# Design review: a helical minibinder against an RsiV family protein

The most distinctive feature of this site is the arginine that ends the target chain, a positive charge beside a patch of exposed phenylalanines. The target is an RsiV family protein from Eubacteriales; the best-known member, from Bacillus subtilis, is an anti-sigma factor that senses lysozyme. Every structure and every binding effect below is computed from structure-based prediction; none is measured.

Target sequence: QLNLPIFFKDSRYIRAISDNIKEQMRNQIKKDDTKSYFIDQDKDSPVKDFESINKYQDFYFNKNGNLVISFDEYEVAPGYMGAVEFVIPNKVIKRLR

Starting minibinder: SDEDEERAQDALFDAAQALAIAVGSYEDGDDDSFYVRFSYSEDADDPDVRATRDSDPAVREYVMDRTDRVASLLREIRDFRRARRAQ

The predicted pose of the binder on its target:
């Protein structure tokens, strides 16, 4: 099966994409305080923060040709958020491909 | 060589983008809309790929050409990696 690393020179994409996703999560929360993601939680939280994607991360390319990172329900957010996706700007990955 | 593999990887990225755009173009232009998600597995037995192939002959041909391009590049990269490990 096709996994995300095939598209990149090395593992540097993991941090670049993960940092971008967390930035998007924080921006969404700023704009809409009903949204919640497992980031920046208290250290006593029973759910671990999302820190990074891995090489088996679910993804696809959308109609505009952009990389989309897909998470299942509960993976990075509480159940009421459902499954969530993040479109990765090409500038984030351009030099890493 | 390493340059050949990098060229193939860059071409693979472009081919994957082109495939996604091609699928999206047909979804937008057809009221019988396809719900299509490509897992980028290369085989004809993938249900999402099969559903696209069985829909409209023009969509099938257009999408299949791009699917074949992706599959060809994946084999090329696999061959480069195998040859490099043998060195």
């Amino acid at each position: 099966q096709l996994n995300l690393p095939i598209f990149f020179k090395d593992s540097r994409y993991i941090r670049a994409i993960s940092d971008n996703i967390k930035e998007q999560m924080r921006n969404q929360i700023k704009k809409d305080d009903t949204k919640s993601y497992f980031i920046d939680q208290d250290k006593d939280s029973p759910v671990k923060d999302f820190e990074s994607i891995n090489k088996y991360q679910d993804f696809y390319f959308n109609k505009n040709g952009n990389l989309v990172i897909s998470f299942d329900e509960y993976e990075v957010a509480p159940g009421y958020m459902g499954a969530v996706e993040f479109v990765i700007p090409n500038k984030v990955i351009k030099r890493l491909r | 060589s390493d340059e050949d593999e990098e060229r193939a990887q860059d071409a693979l990225f472009d081919a994957a983008q082109a495939l996604a755009i091609a699928v999206g173009s047909y979804e937008d232009g057809d009221d019988d809309s396809f719900y299509v998600r490509f897992s980028y597995s290369e085989d004809a037995d993938d249900p999402d790929v099969r559903a696209t192939r069985d829909s409209d002959p023009a969509v099938r041909e257009y999408v299949m050409d791009r699917t074949d391009r992706v599959a060809s590049l994946l084999r090329e990269i696999r061959d480069f990696r195998r040859a490099r490990r043998a060195q």

That arginine is R97. In the starting model, D10 and D14 on the binder's helix 1 form salt bridges with it, while L12, F13, A16 and A20 on the same helix cover the target's I6, F7 and F61. The starting design is the first reference. A variant predicted to do better replaces it; otherwise the reference stays.

## 1. Trial 1: F13L/I21N

Both mutations are on helix 1. F13 packs against the target's F7, F61, I93 and R97; I21, farther along, rests on N64 and G65. For the F13L/I21N variant, the interface with the target is predicted to bind worse, and the reference stays. The model offers no reliable placement, so new contacts cannot be read. One possible reason is that asparagine gives up isoleucine's greasy surface at position 21.

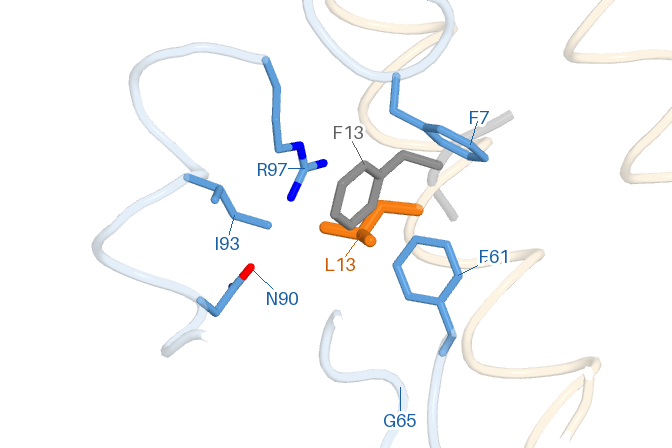
Close-up of F13L, old side chain gray, new one orange, with target residues F7, F61, G65, N90, I93 and R97 in blue. In every panel, a dashed line is a polar contact in that particular model; the text follows the consensus of the predictions, so the two can differ.

## 2. Trial 2: Q9V/F13Y

Q9, near the start of helix 1, hydrogen-bonds through its side chain to the backbone of the target's I6. F13 again covers F7, F61, I93 and R97. Annotation for Q9V/F13Y: predicted affinity-reducing, so the reference is unchanged. The binding pose is too uncertain to show what replaces the old contacts. Valine's side chain cannot hydrogen-bond, which probably costs the link to I6; the share owed to F13Y is unknown.

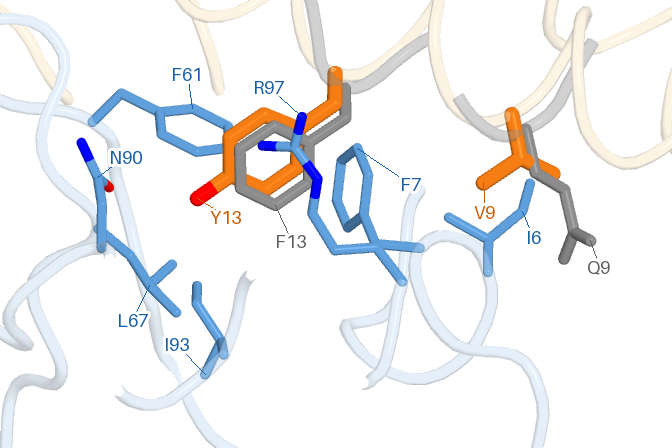
Close-up of Q9V and F13Y, with target residues I6, F7, F61, L67, N90, I93 and R97.

## 3. Trial 3: Q17E/R81Q

Q17 sits mid-helix 1, packing on the target's F61 and G65 and hydrogen-bonding to the G65 backbone. R81, on helix 2, only grazes I6. Binding to the target is what is examined for the Q17E/R81Q variant, and the predicted result is a loss relative to the reference, which is kept. No dependable new contacts emerge. Glutamate puts a negative charge where a neutral amide sat, a plausible but unproven cause.

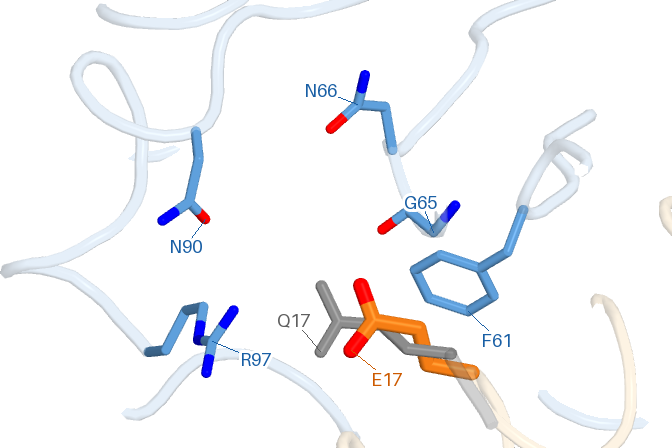
Close-up of Q17E, with target residues F61, G65, N66, N90 and R97.

## 4. Trial 4: F13L/I21R

F13L returns, now beside arginine at position 21. The old residues are those of trial 1: F13 on F7, F61, I93 and R97, and I21 on N64 and G65. The binder bearing F13L/I21R is predicted to outperform the reference and becomes the new one. L13 keeps all four of F13's contacts. R21 still packs on N64 and G65 and adds a side-chain hydrogen bond to the N64 backbone, while Q17 gains one to N90. Since trial 1 differs only at position 21, arginine is predicted to be better than asparagine there when L13 is present, perhaps because it is longer and can both pack and hydrogen-bond.

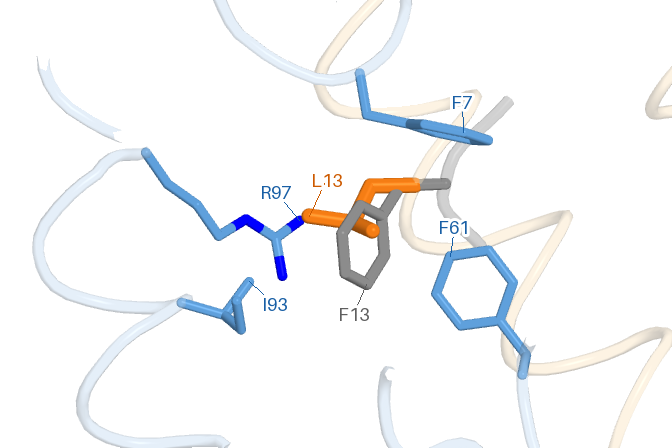
Close-up of F13L, with target residues F7, F61, I93 and R97.

## 5. Trial 5: Q9W/S39L

In the reference, Q9 hydrogen-bonds to the backbone of both I6 and F8 on the target. S39, on the binder's first strand, makes only slight contact with Q1. Following Q9W/S39L, the complex with the target is predicted to be far less stable, and the reference holds. The modelled arrangement is not trustworthy enough to list contacts. Tryptophan is much bulkier and less polar than glutamine, so it may fit poorly where the backbone needs a polar partner.

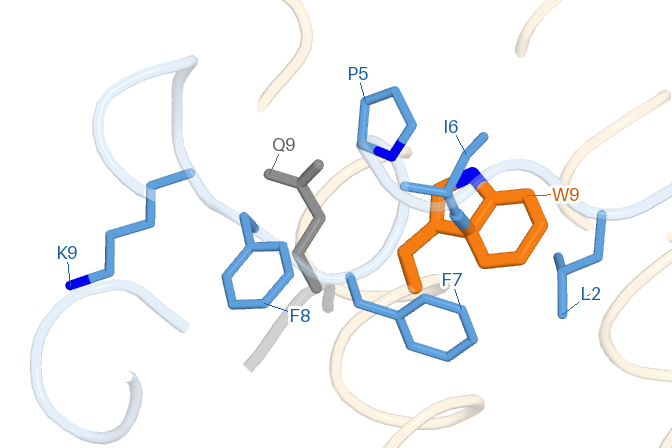
Close-up of Q9W, with target residues L2, P5, I6, F7, F8 and K9.

## 6. Trial 6: V23I/S55V

V23 lies toward the end of helix 1 and S55 in a loop; neither holds a steady contact with the target. Modelling suggests that, upon V23I/S55V, the binder retains its affinity for the target. The mutations are not carried forward. The new side chains touch nothing on the target either, which fits the flat result. Elsewhere, L74 now packs on I6, while D10 loses a backbone hydrogen bond to R97 and R21 no longer packs on G65.

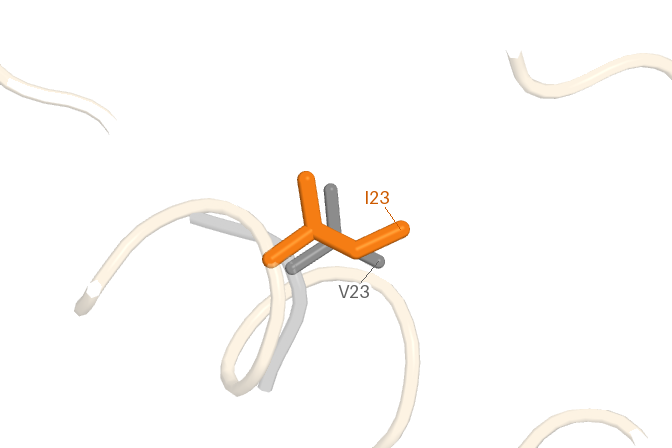
Close-up of V23I; no target residue is close enough to be drawn.

## 7. Trial 7: A20R/R21I

A20 packs on the target's F61 from helix 1. Next to it, R21 packs on N64 and G65 and hydrogen-bonds to the N64 backbone. For the A20R/R21I variant, the interface with the target is predicted to bind far worse, so the reference remains. Its new contacts cannot be resolved. Arginine is large and charged where a small alanine meets an aromatic ring, and isoleucine cannot replace R21's hydrogen bond; either could contribute.

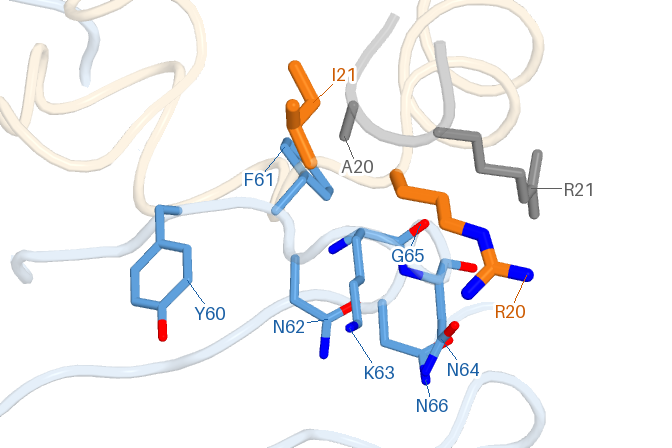
Close-up of A20R and R21I, laid onto the earlier design's pose, with target residues Y60, F61, N62, K63, N64, G65 and N66.

## 8. Trial 8: D10N/A16G

D10 meets the target's R97 through a backbone hydrogen bond in the reference, and A16 packs on F7 and F61. Annotation for D10N/A16G: strongly affinity-reducing, by prediction. The reference is retained, and the variant's own contacts stay undefined. Asparagine removes a negative charge near R97, and glycine removes the methyl group that faces the two phenylalanines; the trial cannot separate these losses.

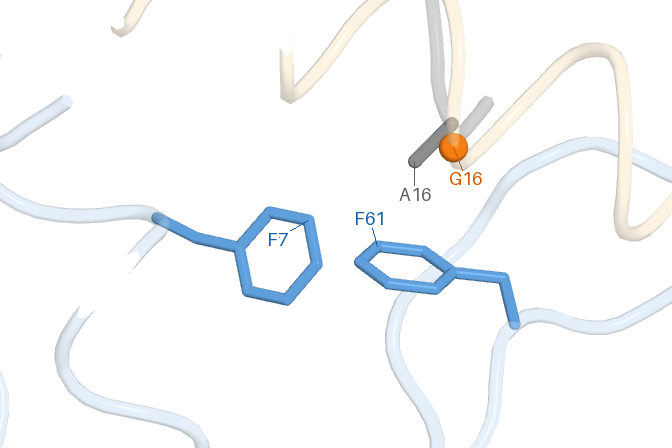
Close-up of A16G, with target residues F7 and F61.

## 9. Trial 9: D14Q/I77Y

D14 on helix 1 forms a salt bridge with the target's R97, while I77 on helix 2 packs on I6. Binding to the target is what is examined for the D14Q/I77Y variant, and the predicted result is a large loss relative to the reference, which stays. No firm interface can be described. Glutamine is neutral and cannot form the salt bridge, a likely part of the cost, though I77Y may share the blame.

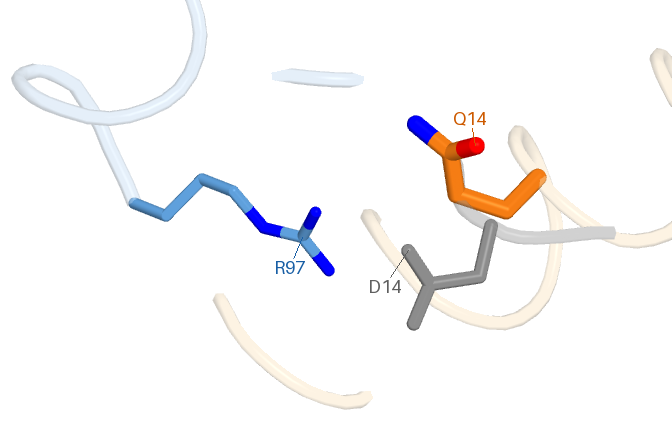
Close-up of D14Q, laid onto the earlier design's pose, with target residue R97.

## 10. Trial 10: F38I/D48E

F38, on the binder's first strand, packs on the target's L2 and F7. D48, on the second strand, has no steady target contact. The binder bearing F38I/D48E is predicted to outperform the reference, and both mutations are carried forward. I38 makes only light contact with L2, and E48 still touches nothing. The contacts therefore do not explain the gain.

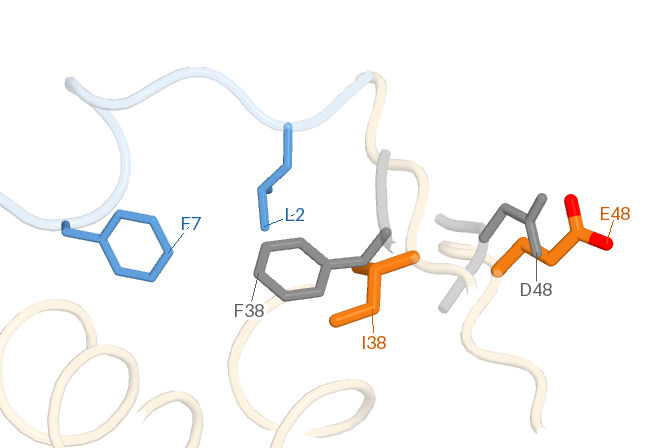
Close-up of F38I and D48E, with target residues L2 and F7.

## 11. Trial 11: L12F/Y40H

L12 on helix 1 packs on the target's I6 and F7. Y40, in a loop, also packs on I6. Following L12F/Y40H, the complex with the target is predicted to be far less stable, leaving the reference in place. The prediction does not settle on a usable pose. Histidine is smaller and more polar than tyrosine, so it may cover I6 less well; the bulkier phenylalanine could also disturb its own spot.

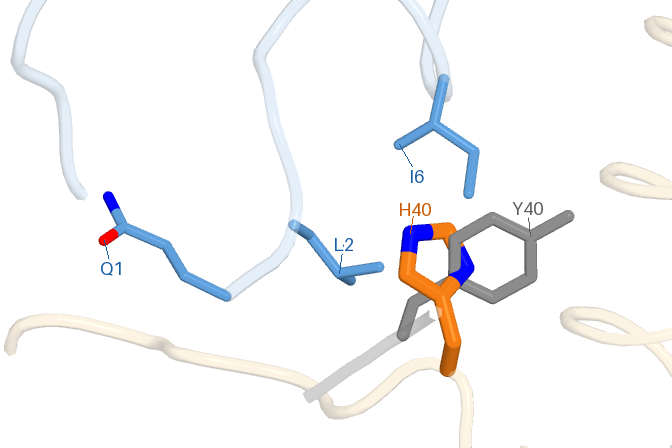
Close-up of Y40H, with target residues Q1, L2 and I6.

## 12. Trial 12: I38M/R81Y

I38 brushes the target's L2 from the first strand, and R81 brushes I6 from helix 2. Modelling suggests that, upon I38M/R81Y, the binder loses much of its affinity for the target, so neither mutation is kept. Where the new side chains settle is unclear. Such light starting contacts do not account for so large a predicted drop.

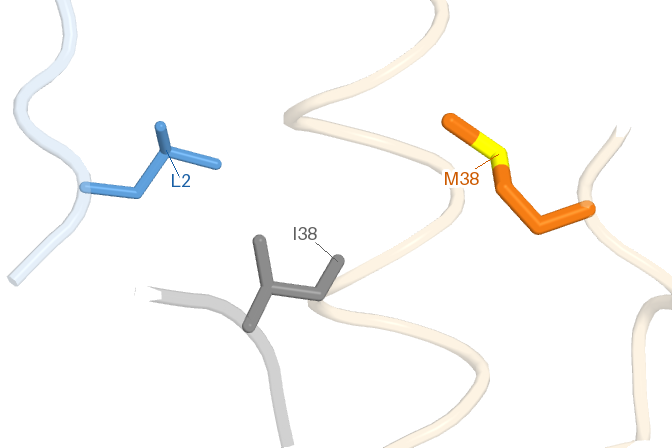
Close-up of I38M, laid onto the earlier design's pose, with target residue L2.

## 13. Trial 13: A16S/L74I

A16 packs on the target's F7 and F61 from helix 1, and L74 packs on I6 from helix 2. For the A16S/L74I variant, the interface with the target is predicted to bind better, and this design becomes the reference. S16 keeps F61 but loses F7, I74 still packs on I6, and D10 regains a salt bridge with R97. That added charge pairing may help, though which mutation brings it about is not clear.

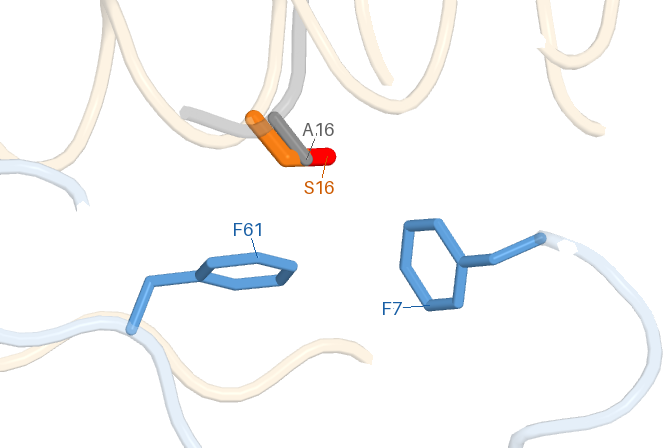
Close-up of A16S, with target residues F7 and F61.

## 14. Trial 14: G29D/A51V

G29 is in a loop and A51 on the second strand; neither has a steady target contact. Annotation for G29D/A51V: affinity-enhancing, as predicted, and the pair enters the reference. D29 comes just within reach of the target's K63, while V51 touches nothing. Attraction between opposite charges at D29 and K63 may contribute, but the contact is too slight to carry the explanation alone.

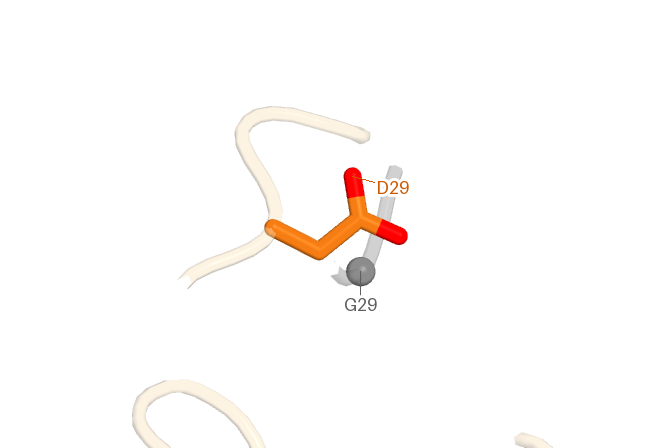
Close-up of G29D; no target residue is close enough to be drawn.

## 15. Trial 15: A20W/V36Y

A20 packs on the target's F61, and V36, on the first strand, pairs with F61 backbone to backbone. Binding to the target is what is examined for the A20W/V36Y variant, and the predicted result is a large loss relative to the reference, which is kept. The new interface cannot be pinned down. Tryptophan is far larger than alanine, so crowding against F61 is a reasonable suspicion.

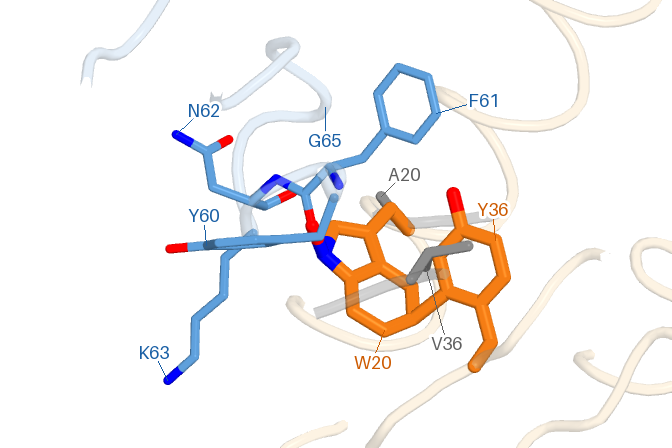
Close-up of A20W and V36Y, with target residues Y60, F61, N62, K63 and G65.

## 16. Trial 16: D10E/D32M

D10 contacts the target's R97 by packing, a backbone hydrogen bond and a salt bridge. D32, in a loop, forms a salt bridge with K63. The binder bearing D10E/D32M is predicted to underperform the reference, which stands. E10 keeps the packing and backbone bond but not the salt bridge, M32 has no steady target contact, and L13 stops packing on R97. Losing two charge pairings probably explains much of the drop.

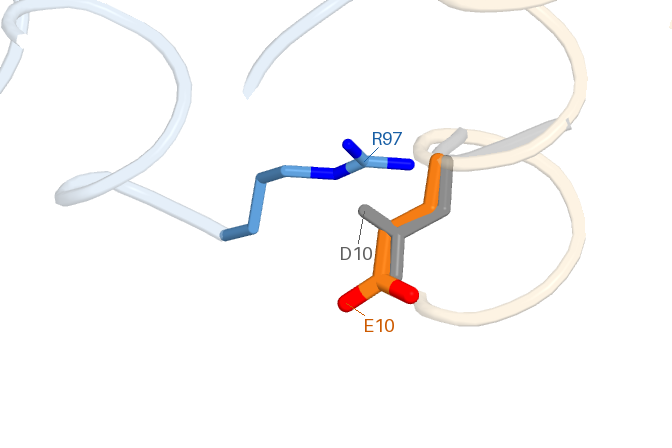
Close-up of D10E, with target residue R97.

## 17. Trial 17: Y40F/D46E

Y40 packs on the target's N3 and I6 from its loop; D46, in another loop, has no steady target contact. Following Y40F/D46E, the complex with the target is predicted to be far less stable, and the reference is unchanged. F40 now packs on L2 and pairs with Q1 through the backbone. Elsewhere, D32 loses its salt bridge with K63, and R37 its hydrogen bond to the F59 backbone. Those lost polar contacts fit the decline, but not which mutation starts it.

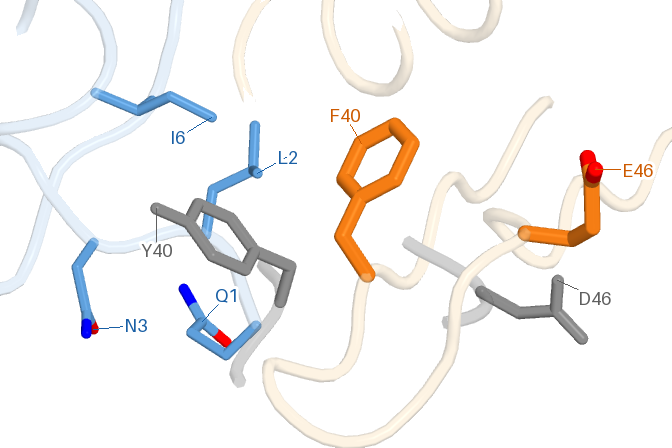
Close-up of Y40F and D46E, with target residues Q1, L2, N3 and I6.

## 18. Trial 18: L13D/R37D

L13 packs on the target's F7, F61, I93 and R97. R37, on the first strand, forms a salt bridge with D58, hydrogen-bonds to the F59 backbone and packs on Y60. Modelling suggests that, upon L13D/R37D, the binder loses much of its affinity for the target, and the reference stays. No credible set of new contacts appears. Aspartate places charge among greasy side chains at 13 and sets like charges facing each other at 37 and D58, and both changes are likely to hurt.

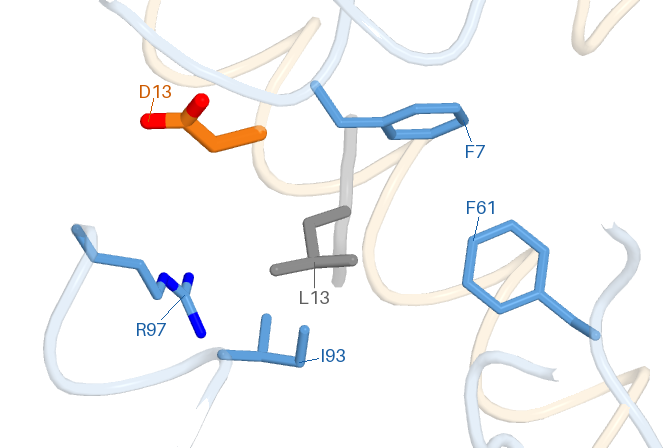
Close-up of L13D, laid onto the earlier design's pose, with target residues F7, F61, I93 and R97.

## The design that stands

The overall best is the reference set in trial 14. It carries F13L, I21R, F38I, D48E, A16S, L74I, G29D and A51V, and is predicted to bind far better than the starting design.

Final sequence: SDEDEERAQDALLDASQALARAVGSYEDDDDDSFYVRISYSEDADDPEVRVTRDSDPAVREYVMDRTDRVASLIREIRDFRRARRAQ

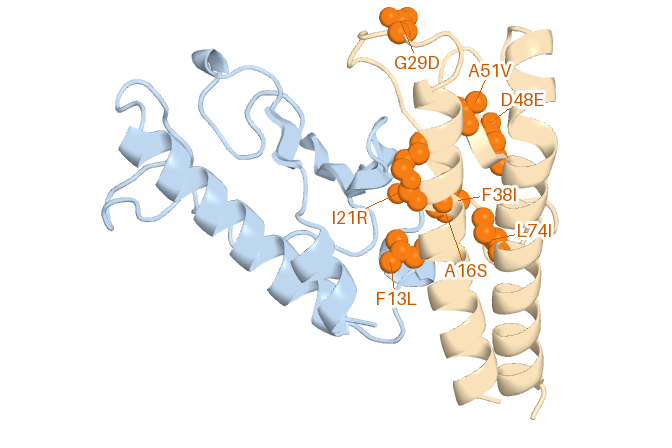
The whole final complex, target pale blue and binder pale orange, with the side chains that differ from the start as orange spheres.

## What this target wants from a binder

The predictions favor a helix 1 that is greasy in the middle and acidic toward R97. Leucines at 12 and 13 cover I6, F7 and F61, and L13 does best alongside R21; aspartate at 13 looks risky. Positions 10 and 14 call for aspartate: every replacement tried there is predicted to lose, though always with a second mutation.

Small side chains suit 16 and 20, near F61. Serine at 16 sits in a winning pair, whereas glycine at 16 and arginine or tryptophan at 20 appear only in losing ones. Glutamine is favored at 9 and 17, where its side chain hydrogen-bonds to the target's backbone.

Around the edge, D32 pairs with K63 and R37 with D58, so charges there should stay opposite to the target's. Y40 is best left as tyrosine, since both histidine and phenylalanine accompany large predicted losses. Isoleucine serves at 74 and 77, against I6. The benefit of I38 has no clear explanation in the contacts, and positions 23 and 55 appear tolerant. Because nearly all these mutations are tested in pairs, testing them singly is the natural next step.